# Nanobody recognition of a helix-and-loop site on a TFAR19-related protein

## The chemical problem

The target was the DNA-binding TFAR19-related protein from the archaeal TACK group, a relative of human PDCD5. The site considered here combines two kinds of surface. Its helices offer greasy side chains, among them Leu53, Tyr57, Leu61, Ile79 and Ile83, interspersed with polar Gln78 and Ser82. Its loops are a glycine-containing stretch from Gly65 to Ile71 and a charged segment where Lys87, Arg88, Asp89 and Lys91 surround the aromatic Phe90. A binder must therefore bury hydrophobic surface while satisfying nearby charges and exposed backbone groups.

Target sequence: MSYPNSDDENNISQEKNSELKAQKEQMLKQLLSPDARSRLNNIRMVKPDLANLVETYLVNLAAQGKMSGQISDEQLKQILLSIQQPKRDFKINRV

The binder was a nanobody, which presents three variable loops (CDR1, CDR2 and CDR3) on a conserved framework. Residues are numbered sequentially along each chain shown, not by an antibody scheme.

Starting nanobody: EVQLVESGGGLVQAGGSLRLSCAASGRGFAPLAMGWFRQAPGKERTFVARIFWIAGRTYYADSVKGRFTISRDNAKNTVYLQMNSLKPEDTAIYYCAAKGLLSSSELYDYWGQGTQVTVSS

Here is the predicted structure of the unmutated complex.
Amino acid sequence: MSYPNSDDENNISQEKNSELKAQKEQMLKQLLSPDARSRLNNIRMVKPDLANLVETYLVNLAAQGKMSGQISDEQLKQILLSIQQPKRDFKINRV
Amino acid sequence: EVQLVESGGGLVQAGGSLRLSCAASGRGFAPLAMGWFRQAPGKERTFVARIFWIAGRTYYADSVKGRFTISRDNAKNTVYLQMNSLKPEDTAIYYCAAKGLLSSSELYDYWGQGTQVTVSS
């Protein structure tokens, strides 16, 4: 079932939101190296929408079983550059 | 492990349209970006278009802006290239490329085998 909108009471909805937030935070703690988590937390203080995009993307990938390790600080920087500098390209392998 | 498969190429007259598809498959593939490159006979492979997975931001080579549109289907790990107003100079093998999220290199990590697009005058 998708998100349950039927018959929710205020207490049930608040309890569900607290559990979902705790699950998200626990998953992010496992998905990010300490340095990467520190960087993302600093970004949240200044650009919360950017931080939310990254966190949602990582959590969704983990829930789909597409993550097989922690995101390092260097990998987080690559993710942030991909959002902020779309003209920047990646190199191709040429001899 | 990860495979990119292009489709949708073919022969078309100038002014016509084609839509290319590139499906990514493989265990544990998490794209950061996917895009299209092309290579005309005797020439170097050149950039065409790119889409970033997180924000959906797109970027195009100047030669195709306004004519080509890149899009994606997140659930299928698939990118599309809609090519309109095709010109003979668009004739090339079109390659799909992908950059994985977990790769630390600055290289595109995966490449397809290519699909031929031929635009006749």
């Amino acid at each position: 079932m998708s998100y349950p909108n039927s018959d929710d009471e205020n207490n049930i909805s608040q309890e569900k939101n607290s559990e979902l937030k705790a699950q998200k935070e626990q998953m992010l703690k496992q998905l990010l190296s300490p340095d990467a988590r520190s960087r993302l937390n600093n970004i949240r203080m200044v650009k919360p929408d950017l931080a939310n995009l990254v966190e949602t993307y990582l959590v969704n990938l983990a829930a789909q079983g597409k993550m097989s390790g922690q995101i390092s600080d260097e990998q987080l920087k690559q993710i942030l550059l991909s959002i902020q500098q779309p003209k920047r390209d990646f190199k191709i392998n040429r001899v | 492990e990860v495979q990119l498969v292009e489709s949708g190429g073919g022969l078309v007259q100038a002014g016509g349209s084609l839509r290319l598809s590139c499906a990514a498959s493989g265990r544990g593939f998490a794209p950061l970006a996917m895009g299209w490159f092309r290579q005309a006979p005797g020439k170097e492979r050149t950039f065409v278009a790119r889409i970033f997975w997180i924000a959906g931001r797109t970027y195009y080579a100047d030669s195709v802006k306004g004519r080509f549109t890149i899009s994606r289907d997140n659930a299928k790990n698939t990118v599309y290239l809609q090519m309109n107003s095709l010109k003979p100079e668009d004739t090339a093998i079109y390659y799909c490329a992908a950059k994985g999220l977990l790769s630390s290199s600055e290289l595109y990590d995966y490449w397809g085998q290519g699909t031929q697009v031929t635009v006749s005058s």

All structures were computed models, and each reported effect on binding came from a computed judgement of the interface rather than an experiment. Each mutant was compared with the baseline, meaning the best design up to that point.

## 1. Arginine 57 to tryptophan

This substitution lay in CDR2 of the starting nanobody. It was predicted to be beneficial, and the mutant became the new baseline. The starting design had no reliably modelled placement on the target, so the contacts of the original arginine could not be described. In the mutant, the Trp57 side chain hydrogen-bonded to the backbone of target Ile83 and packed against Ile83 and Pro86. A likely reason is that a large aromatic side chain suited this mostly nonpolar patch better than a charged one.

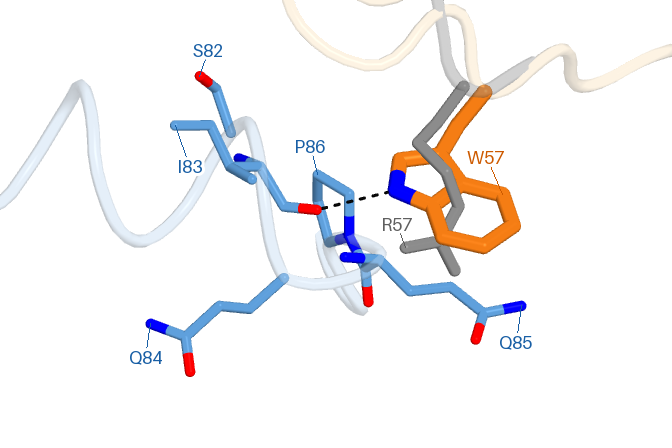
Close-up of arginine 57 to tryptophan, with the old side chain in gray, the new one in orange, and target residues Ser82, Ile83, Gln84, Gln85 and Pro86 in blue. Dashes in these pictures mark polar contacts in a single prediction; the text goes by what most predictions agree on, which may be fewer bonds.

## 2. Leucine 32 to tyrosine

Position 32 is in CDR1. The substitution was predicted to be deleterious, and the baseline was kept. Leu32 had packed against target Gln78, Ile79 and Phe90. Tyr32 still packed against Phe90 and added Ser82, but lost Gln78 and Ile79. The larger, more polar side chain may have fitted less well among the helix side chains that leucine had covered.

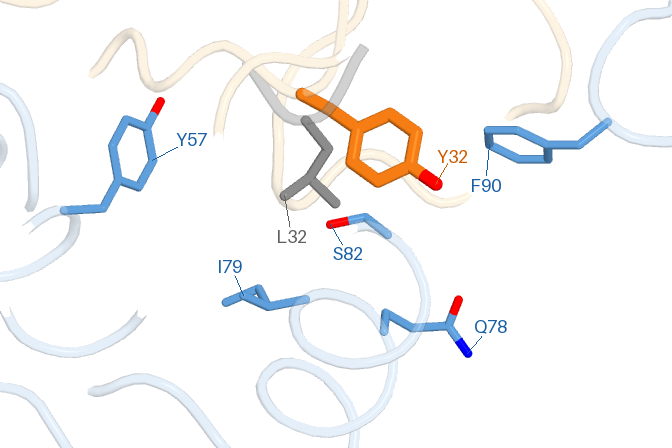
Close-up of leucine 32 to tyrosine, with target residues Tyr57, Gln78, Ile79, Ser82 and Phe90.

## 3. Lysine 99 to leucine

Lys99 sits in CDR3, and its replacement removed a positive charge. The mutant was predicted to be severely damaging, so the baseline stood. Lys99 had packed against target Phe90; with Leu99, the model no longer gave a dependable placement, leaving no new contacts to interpret. Leucine is also able to pack against an aromatic ring, so the loss of that one contact does not obviously account for the result. The missing charge may have mattered.

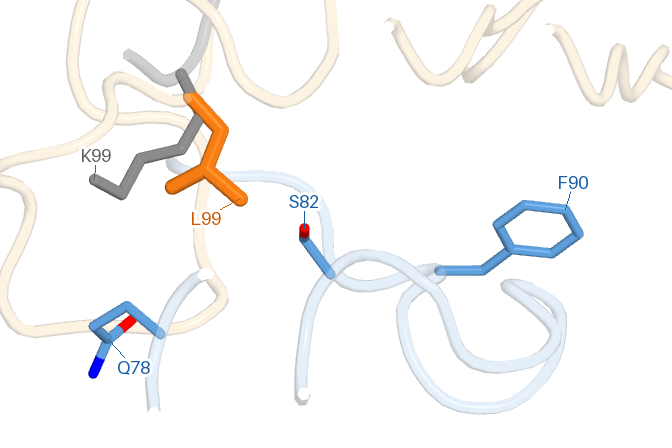
Close-up of lysine 99 to leucine, with target residues Gln78, Ser82 and Phe90.

## 4. Leucine 102 to glutamine

This CDR3 substitution exchanged a hydrophobic side chain for a polar one. It was predicted to boost binding strongly, and the mutant replaced the baseline. Leu102 had packed against target Ile71, while its backbone hydrogen-bonded to Gln75. Gln102 kept both contacts, packed against Met67 and Ser68 as well, and used its side chain to hydrogen-bond to the backbones of Ser68 and Gln70. Elsewhere, binder Lys99 gained a hydrogen bond to target Gln78. The amide probably suited this loop because it could engage exposed backbone groups that leucine could not.

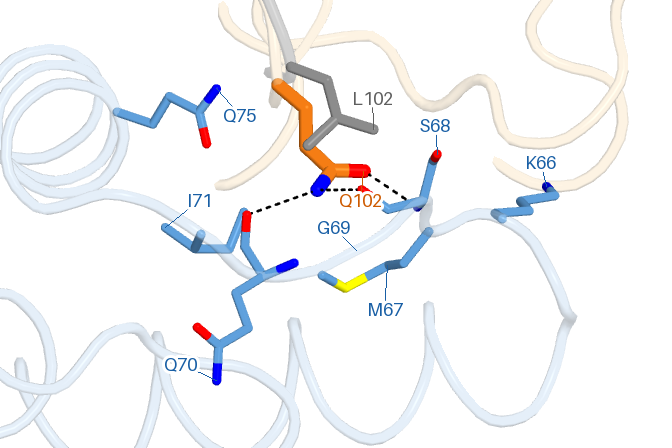
Close-up of leucine 102 to glutamine, with target residues Lys66, Met67, Ser68, Gly69, Gln70, Ile71 and Gln75.

## 5. Tryptophan 53 to phenylalanine

The substitution, in CDR2, kept an aromatic side chain but made it smaller. It was predicted to be deleterious and was not carried forward. Trp53 had made only marginal contact with target Tyr57, whereas Phe53 packed against it. The mutant also gained a salt bridge between binder Glu106 and target Lys91, among other contacts. Against this, Leu32 lost its packing on Gln78 and Ser82, and Ala33 lost its packing on Phe90. The improved local contact evidently did not offset the wider changes, though the contacts alone do not settle why.

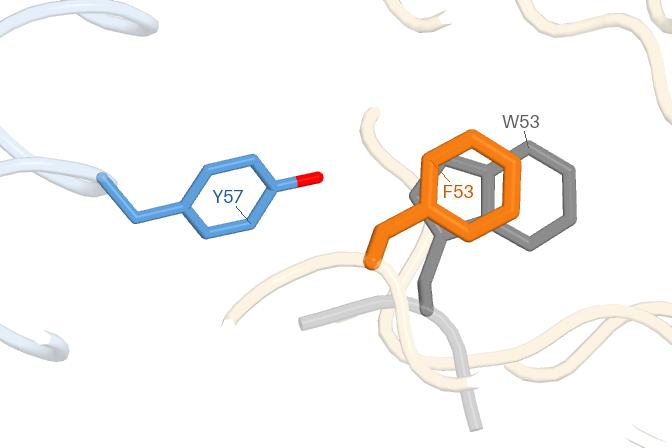
Close-up of tryptophan 53 to phenylalanine, with target residue Tyr57.

## 6. Tyrosine 108 to glutamate

Position 108 lies near the end of CDR3. Introducing glutamate was predicted to be highly deleterious, and the baseline did not change. Tyr108 had hydrogen-bonded to target Asp89, packed against Asp89 and Phe90, and paired with Lys91 backbone to backbone. Glu108 held no lasting contact with the target, and the modelled pose moved. Leu32 and Ala33 both lost their packing on Phe90. The exchange removed an aromatic ring and placed a negative charge where the partner had included acidic Asp89, a plausible source of the problem.

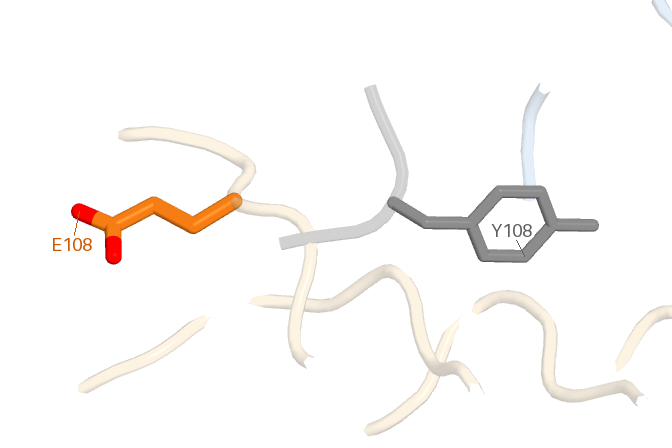
Close-up of tyrosine 108 to glutamate, with the old binder laid onto the new pose; no target residue is close enough to be drawn.

## 7. Serine 105 to tryptophan

Here a small CDR3 residue was exchanged for the bulkiest natural one. The mutant was predicted to diminish binding greatly, leaving the baseline in place. The backbone of Ser105 had hydrogen-bonded to target Gln78. With Trp105, no trustworthy placement emerged, so the fate of that bond could not be read. The added bulk may have been hard to accommodate here.

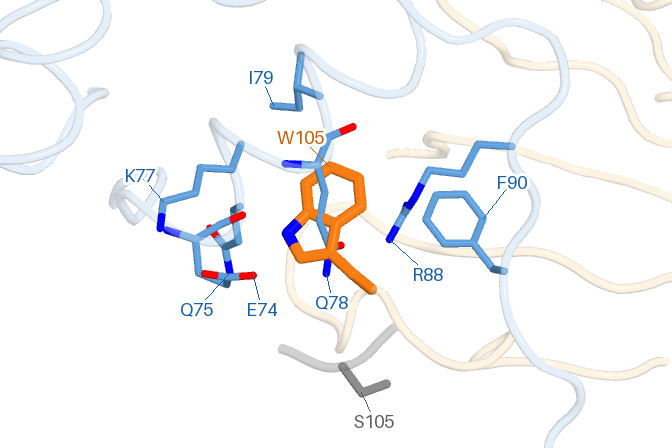
Close-up of serine 105 to tryptophan, with the mutant laid onto the earlier design's pose and target residues Glu74, Gln75, Lys77, Gln78, Ile79, Arg88 and Phe90.

## 8. Tyrosine 108 to histidine

A second substitution at CDR3 position 108 introduced a smaller aromatic ring. It too was predicted to be severely damaging, and the baseline remained. The contacts of Tyr108 with target Asp89, Phe90 and Lys91 were not retained by His108, and the pose moved again. New backbone hydrogen bonds from binder Ala30 and Pro31 to target Tyr57 did not compensate. Because histidine is aromatic, an aromatic ring alone appeared insufficient; tyrosine's larger ring with its hydroxyl may be what this position needs.

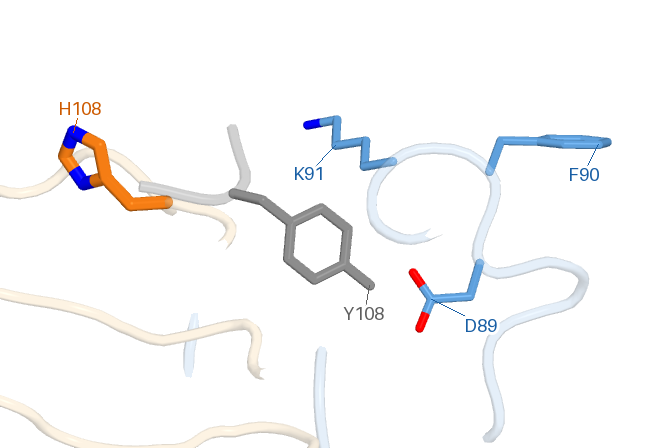
Close-up of tyrosine 108 to histidine, with target residues Asp89, Phe90 and Lys91.

## 9. Proline 31 to threonine with isoleucine 54 to tryptophan

This mutant combined a CDR1 substitution with one in CDR2. Together they were predicted to be strongly deleterious, and neither was adopted. Pro31 had made slight contact with target Tyr57, while Ile54 had packed against Leu53, Tyr57 and Ile83. The double mutant had no dependable placement. Replacing the well-packed isoleucine with a much larger side chain may have contributed, but the two effects cannot be separated.

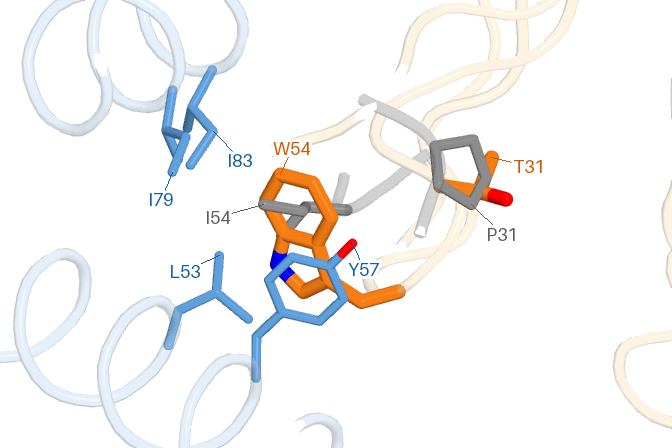
Close-up of isoleucine 54 to tryptophan and proline 31 to threonine, with target residues Leu53, Tyr57, Ile79 and Ile83.

## 10. Glycine 28 to aspartate

Gly28 opens the CDR1 region, and this substitution gave it a negatively charged side chain. The change was predicted to be deleterious, so the baseline was retained. Gly28 had lain lightly against target Gly65, Lys66, Met67 and Ser68; Asp28 touched the last three just as lightly. No salt bridge to Lys66 appeared despite the opposite charges. These small differences in contact do not explain the result.

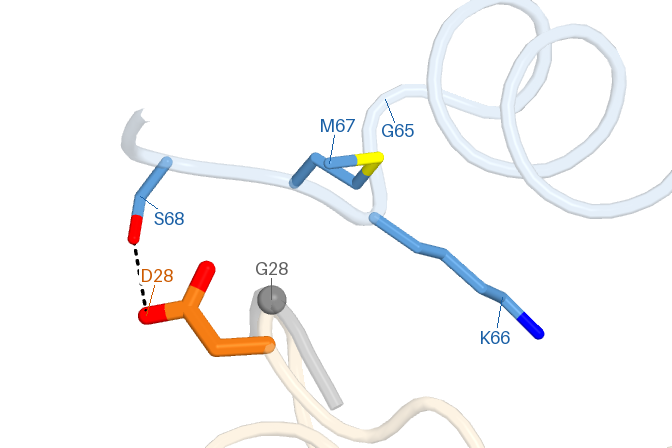
Close-up of glycine 28 to aspartate, with target residues Gly65, Lys66, Met67 and Ser68.

## 11. Alanine 55 to proline with tyrosine 59 to aspartate

Both substitutions were in CDR2. The pair was predicted to be severely damaging, and the baseline was unchanged. Ala55 had packed against target Ile83 and Tyr59 against Lys87. The mutant gave no reliable placement, so any attraction between Asp59 and Lys87 could not be assessed. Proline restricts the backbone and may have disturbed the loop, but the result belongs to the pair and not to either substitution alone.

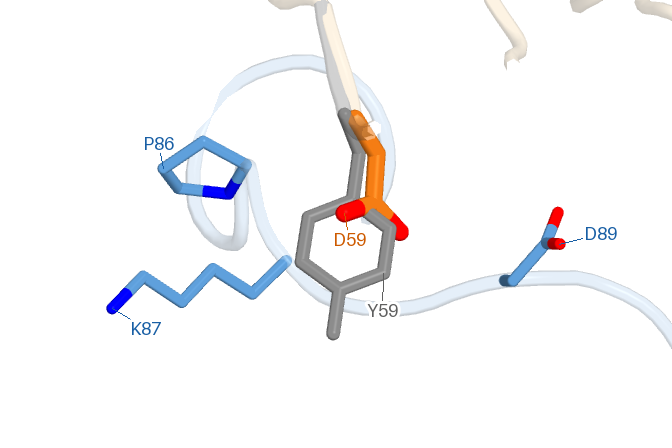
Close-up of tyrosine 59 to aspartate, with the mutant laid onto the earlier design's pose and target residues Pro86, Lys87 and Asp89.

## 12. Serine 103 to alanine

This CDR3 substitution removed a single hydroxyl group. Even so, it was predicted to diminish binding strongly and was set aside. Ser103 had made only marginal contact with target Gln75 and Gln78, and Ala103 kept a trace of the latter. The larger changes were elsewhere: the pose moved, Lys99 lost its hydrogen bond to Gln78, and Ala33 and Phe52 lost their packing on Phe90. Serine's own contacts with the target were too slight to explain so large an effect.

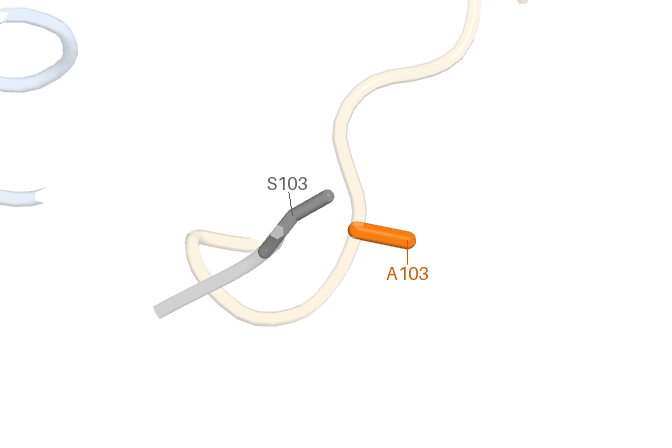
Close-up of serine 103 to alanine; no target residue is close enough to be drawn.

## 13. Tryptophan 53 to methionine with tyrosine 59 to arginine

Two CDR2 substitutions were again made together. The pair was predicted to be advantageous, and both were carried into a new baseline. Met53, like Trp53, only brushed target Tyr57. At position 59, packing against Lys87 gave way to a salt bridge between Arg59 and Asp89. Gly28 and Ala30 also gained backbone-to-backbone hydrogen bonds with Gly65 and Lys66, respectively. The opposite charges of Arg59 and Asp89 offer a reasonable explanation, although the share due to Met53 remains unknown.

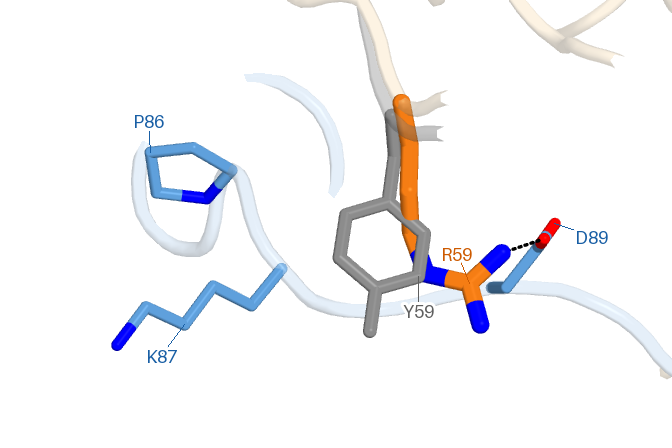
Close-up of tyrosine 59 to arginine, with target residues Pro86, Lys87 and Asp89.

## 14. Arginine 59 to glutamate

This substitution reversed the charge at CDR2 position 59. It was predicted to be highly deleterious, and the baseline kept Arg59. The salt bridge with target Asp89 disappeared, leaving Glu59 with only faint contact with Pro86. Leu32 and Ala33 lost their packing on Phe90, and the Arg50 side chain lost its hydrogen bond to the Pro86 backbone. Repulsion between two negative charges, Glu59 and Asp89, is a likely cause.

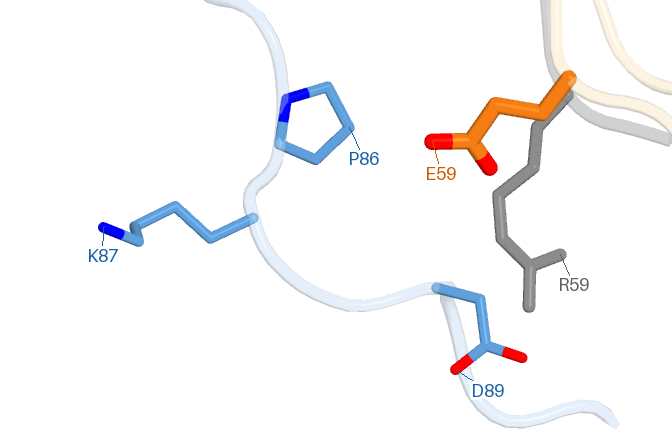
Close-up of arginine 59 to glutamate, with target residues Pro86, Lys87 and Asp89.

## 15. Leucine 32 to phenylalanine

CDR1 position 32 was revisited, this time with a purely hydrophobic aromatic side chain. The mutant was predicted to be strongly damaging and did not displace the baseline. Phe32 packed against the same target residues as Leu32: Gln78, Ile79, Ser82 and Phe90. Nearby, however, Ala33 lost Phe90, Phe37 lost Ile92, and Arg50 lost its bond to the Pro86 backbone. The larger ring may have disturbed these neighbours, since its own contacts gave no sign of trouble.

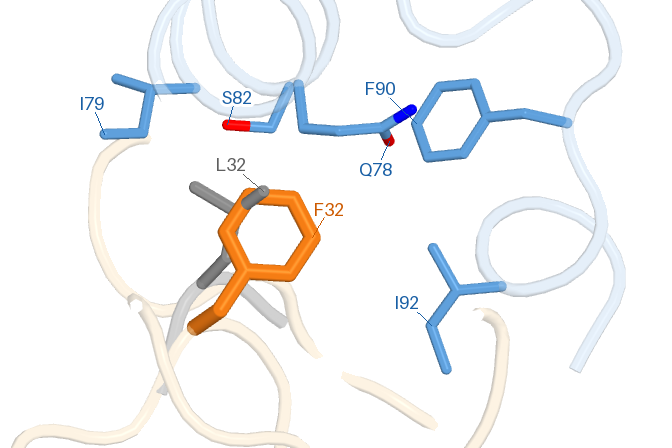
Close-up of leucine 32 to phenylalanine, with target residues Gln78, Ile79, Ser82, Phe90 and Ile92.

## 16. Alanine 55 to tryptophan

At CDR2 position 55, a very small side chain became a very large one. The substitution was predicted to diminish binding severely, and Ala55 stayed in the baseline. Trp55 still packed against target Ile83, and Glu106 gained a salt bridge with Lys91. Yet Leu32 lost Gln78 and Ile79, and Ile54 lost Leu53. The extra bulk probably came at the expense of neighbouring hydrophobic contacts.

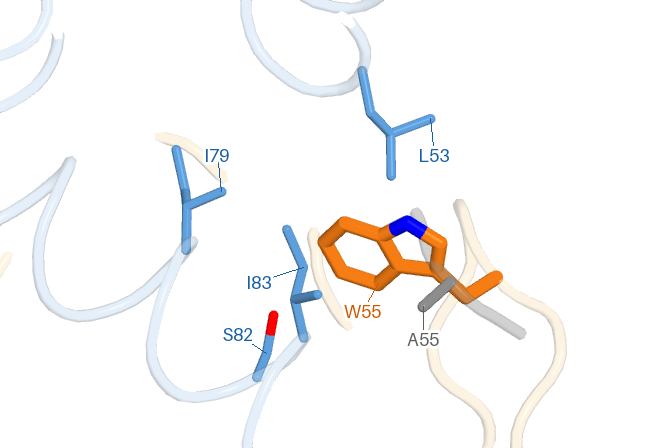
Close-up of alanine 55 to tryptophan, with target residues Leu53, Ile79, Ser82 and Ile83.

## 17. Alanine 33 to phenylalanine

This CDR1 substitution also enlarged a small side chain. It was predicted to be highly deleterious, and the baseline was preserved. Phe33 kept the packing on target Phe90 and added Ser82. Meanwhile, Gly28 and Phe29 lost backbone-to-backbone hydrogen bonds with Gly65 and Lys66, respectively, and Leu32 lost Gln78. More local contact thus came with a weaker network around it, perhaps because the larger side chain crowded the loop.

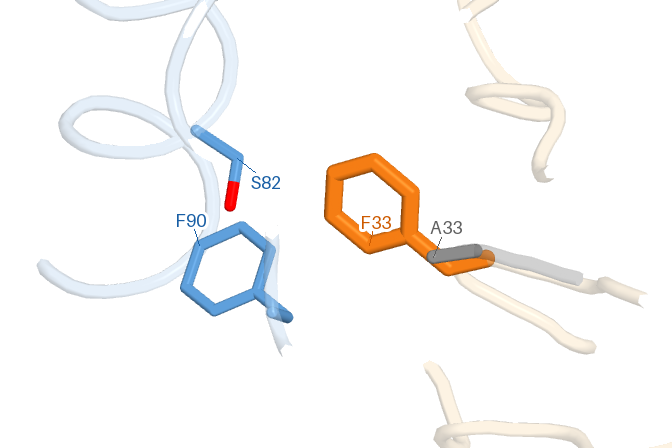
Close-up of alanine 33 to phenylalanine, with target residues Ser82 and Phe90.

## 18. Leucine 32 to asparagine with phenylalanine 52 to tyrosine

The last mutant paired a CDR1 substitution with one in CDR2. The combination was predicted to be severely damaging, and the baseline was retained. Asn32 hydrogen-bonded to target Ser82 but lost leucine's packing on Gln78, Ile79, Ser82 and Phe90. Tyr52 kept its packing on Ser82, Pro86 and Phe90, and exchanged packing on Arg88 for a hydrogen bond to that residue's backbone. Arg50 lost its hydrogen bonds to the backbones of Pro86 and Arg88. Loss of hydrophobic cover at position 32 may have contributed, but the substitutions were not tested separately.

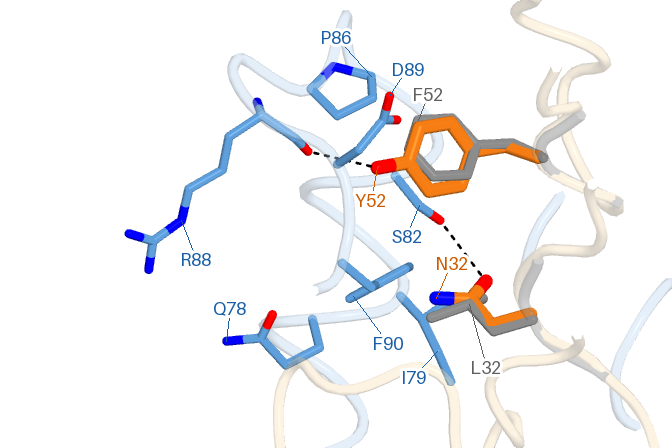
Close-up of phenylalanine 52 to tyrosine and leucine 32 to asparagine, with target residues Gln78, Ile79, Ser82, Pro86, Arg88, Asp89 and Phe90.

## The final design

The best design overall was the mutant from section 13. It carried Trp57, Gln102, Met53 and Arg59, and was predicted to be far better than the starting nanobody, with a confidently modelled interface.

Final nanobody: EVQLVESGGGLVQAGGSLRLSCAASGRGFAPLAMGWFRQAPGKERTFVARIFMIAGWTRYADSVKGRFTISRDNAKNTVYLQMNSLKPEDTAIYYCAAKGLQSSSELYDYWGQGTQVTVSS

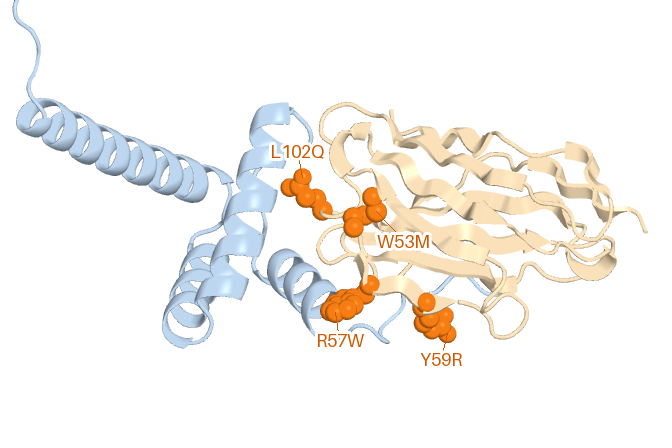
The whole final complex, with the target in pale blue, the binder in pale orange, and the side chains that differ from the start as orange spheres.

## What this target wants from a binder

The predictions favored a compact hydrophobic centre flanked by specific polar contacts. In CDR1, leucine at position 32 suited the surface formed by target Gln78, Ile79, Ser82 and Phe90. Tyrosine and phenylalanine were both predicted to be worse there, as was asparagine, though only in combination with another change. Alanine at 33 and 55 appeared to suit tight spaces, and large aromatic replacements are best avoided at both. Aspartate at 28 was also unfavorable, for reasons the contacts left open.

In CDR2, tryptophan at 57 was favored over arginine beside Ile83 and Pro86. Position 59 called for a positive charge facing Asp89: glutamate was clearly disfavored, while the evidence for arginine over tyrosine came from a paired change. That pairing also leaves the value of methionine at 53 uncertain. Ile54 and Phe52 filled hydrophobic parts of the final interface, but their replacements were tested only alongside other substitutions.

In CDR3, the predictions favored lysine at 99, a glutamine at 102 that can reach the backbones of Ser68 and Gln70, and tyrosine at 108 near Asp89, Phe90 and Lys91. Serine was preferred to tryptophan at 105 and to alanine at 103, the latter without a clear contact-based reason. The broader lesson is to match charge and side-chain size to each part of the site, and to check the surrounding contacts too: several mutants kept or improved their local packing while the predicted interface as a whole deteriorated.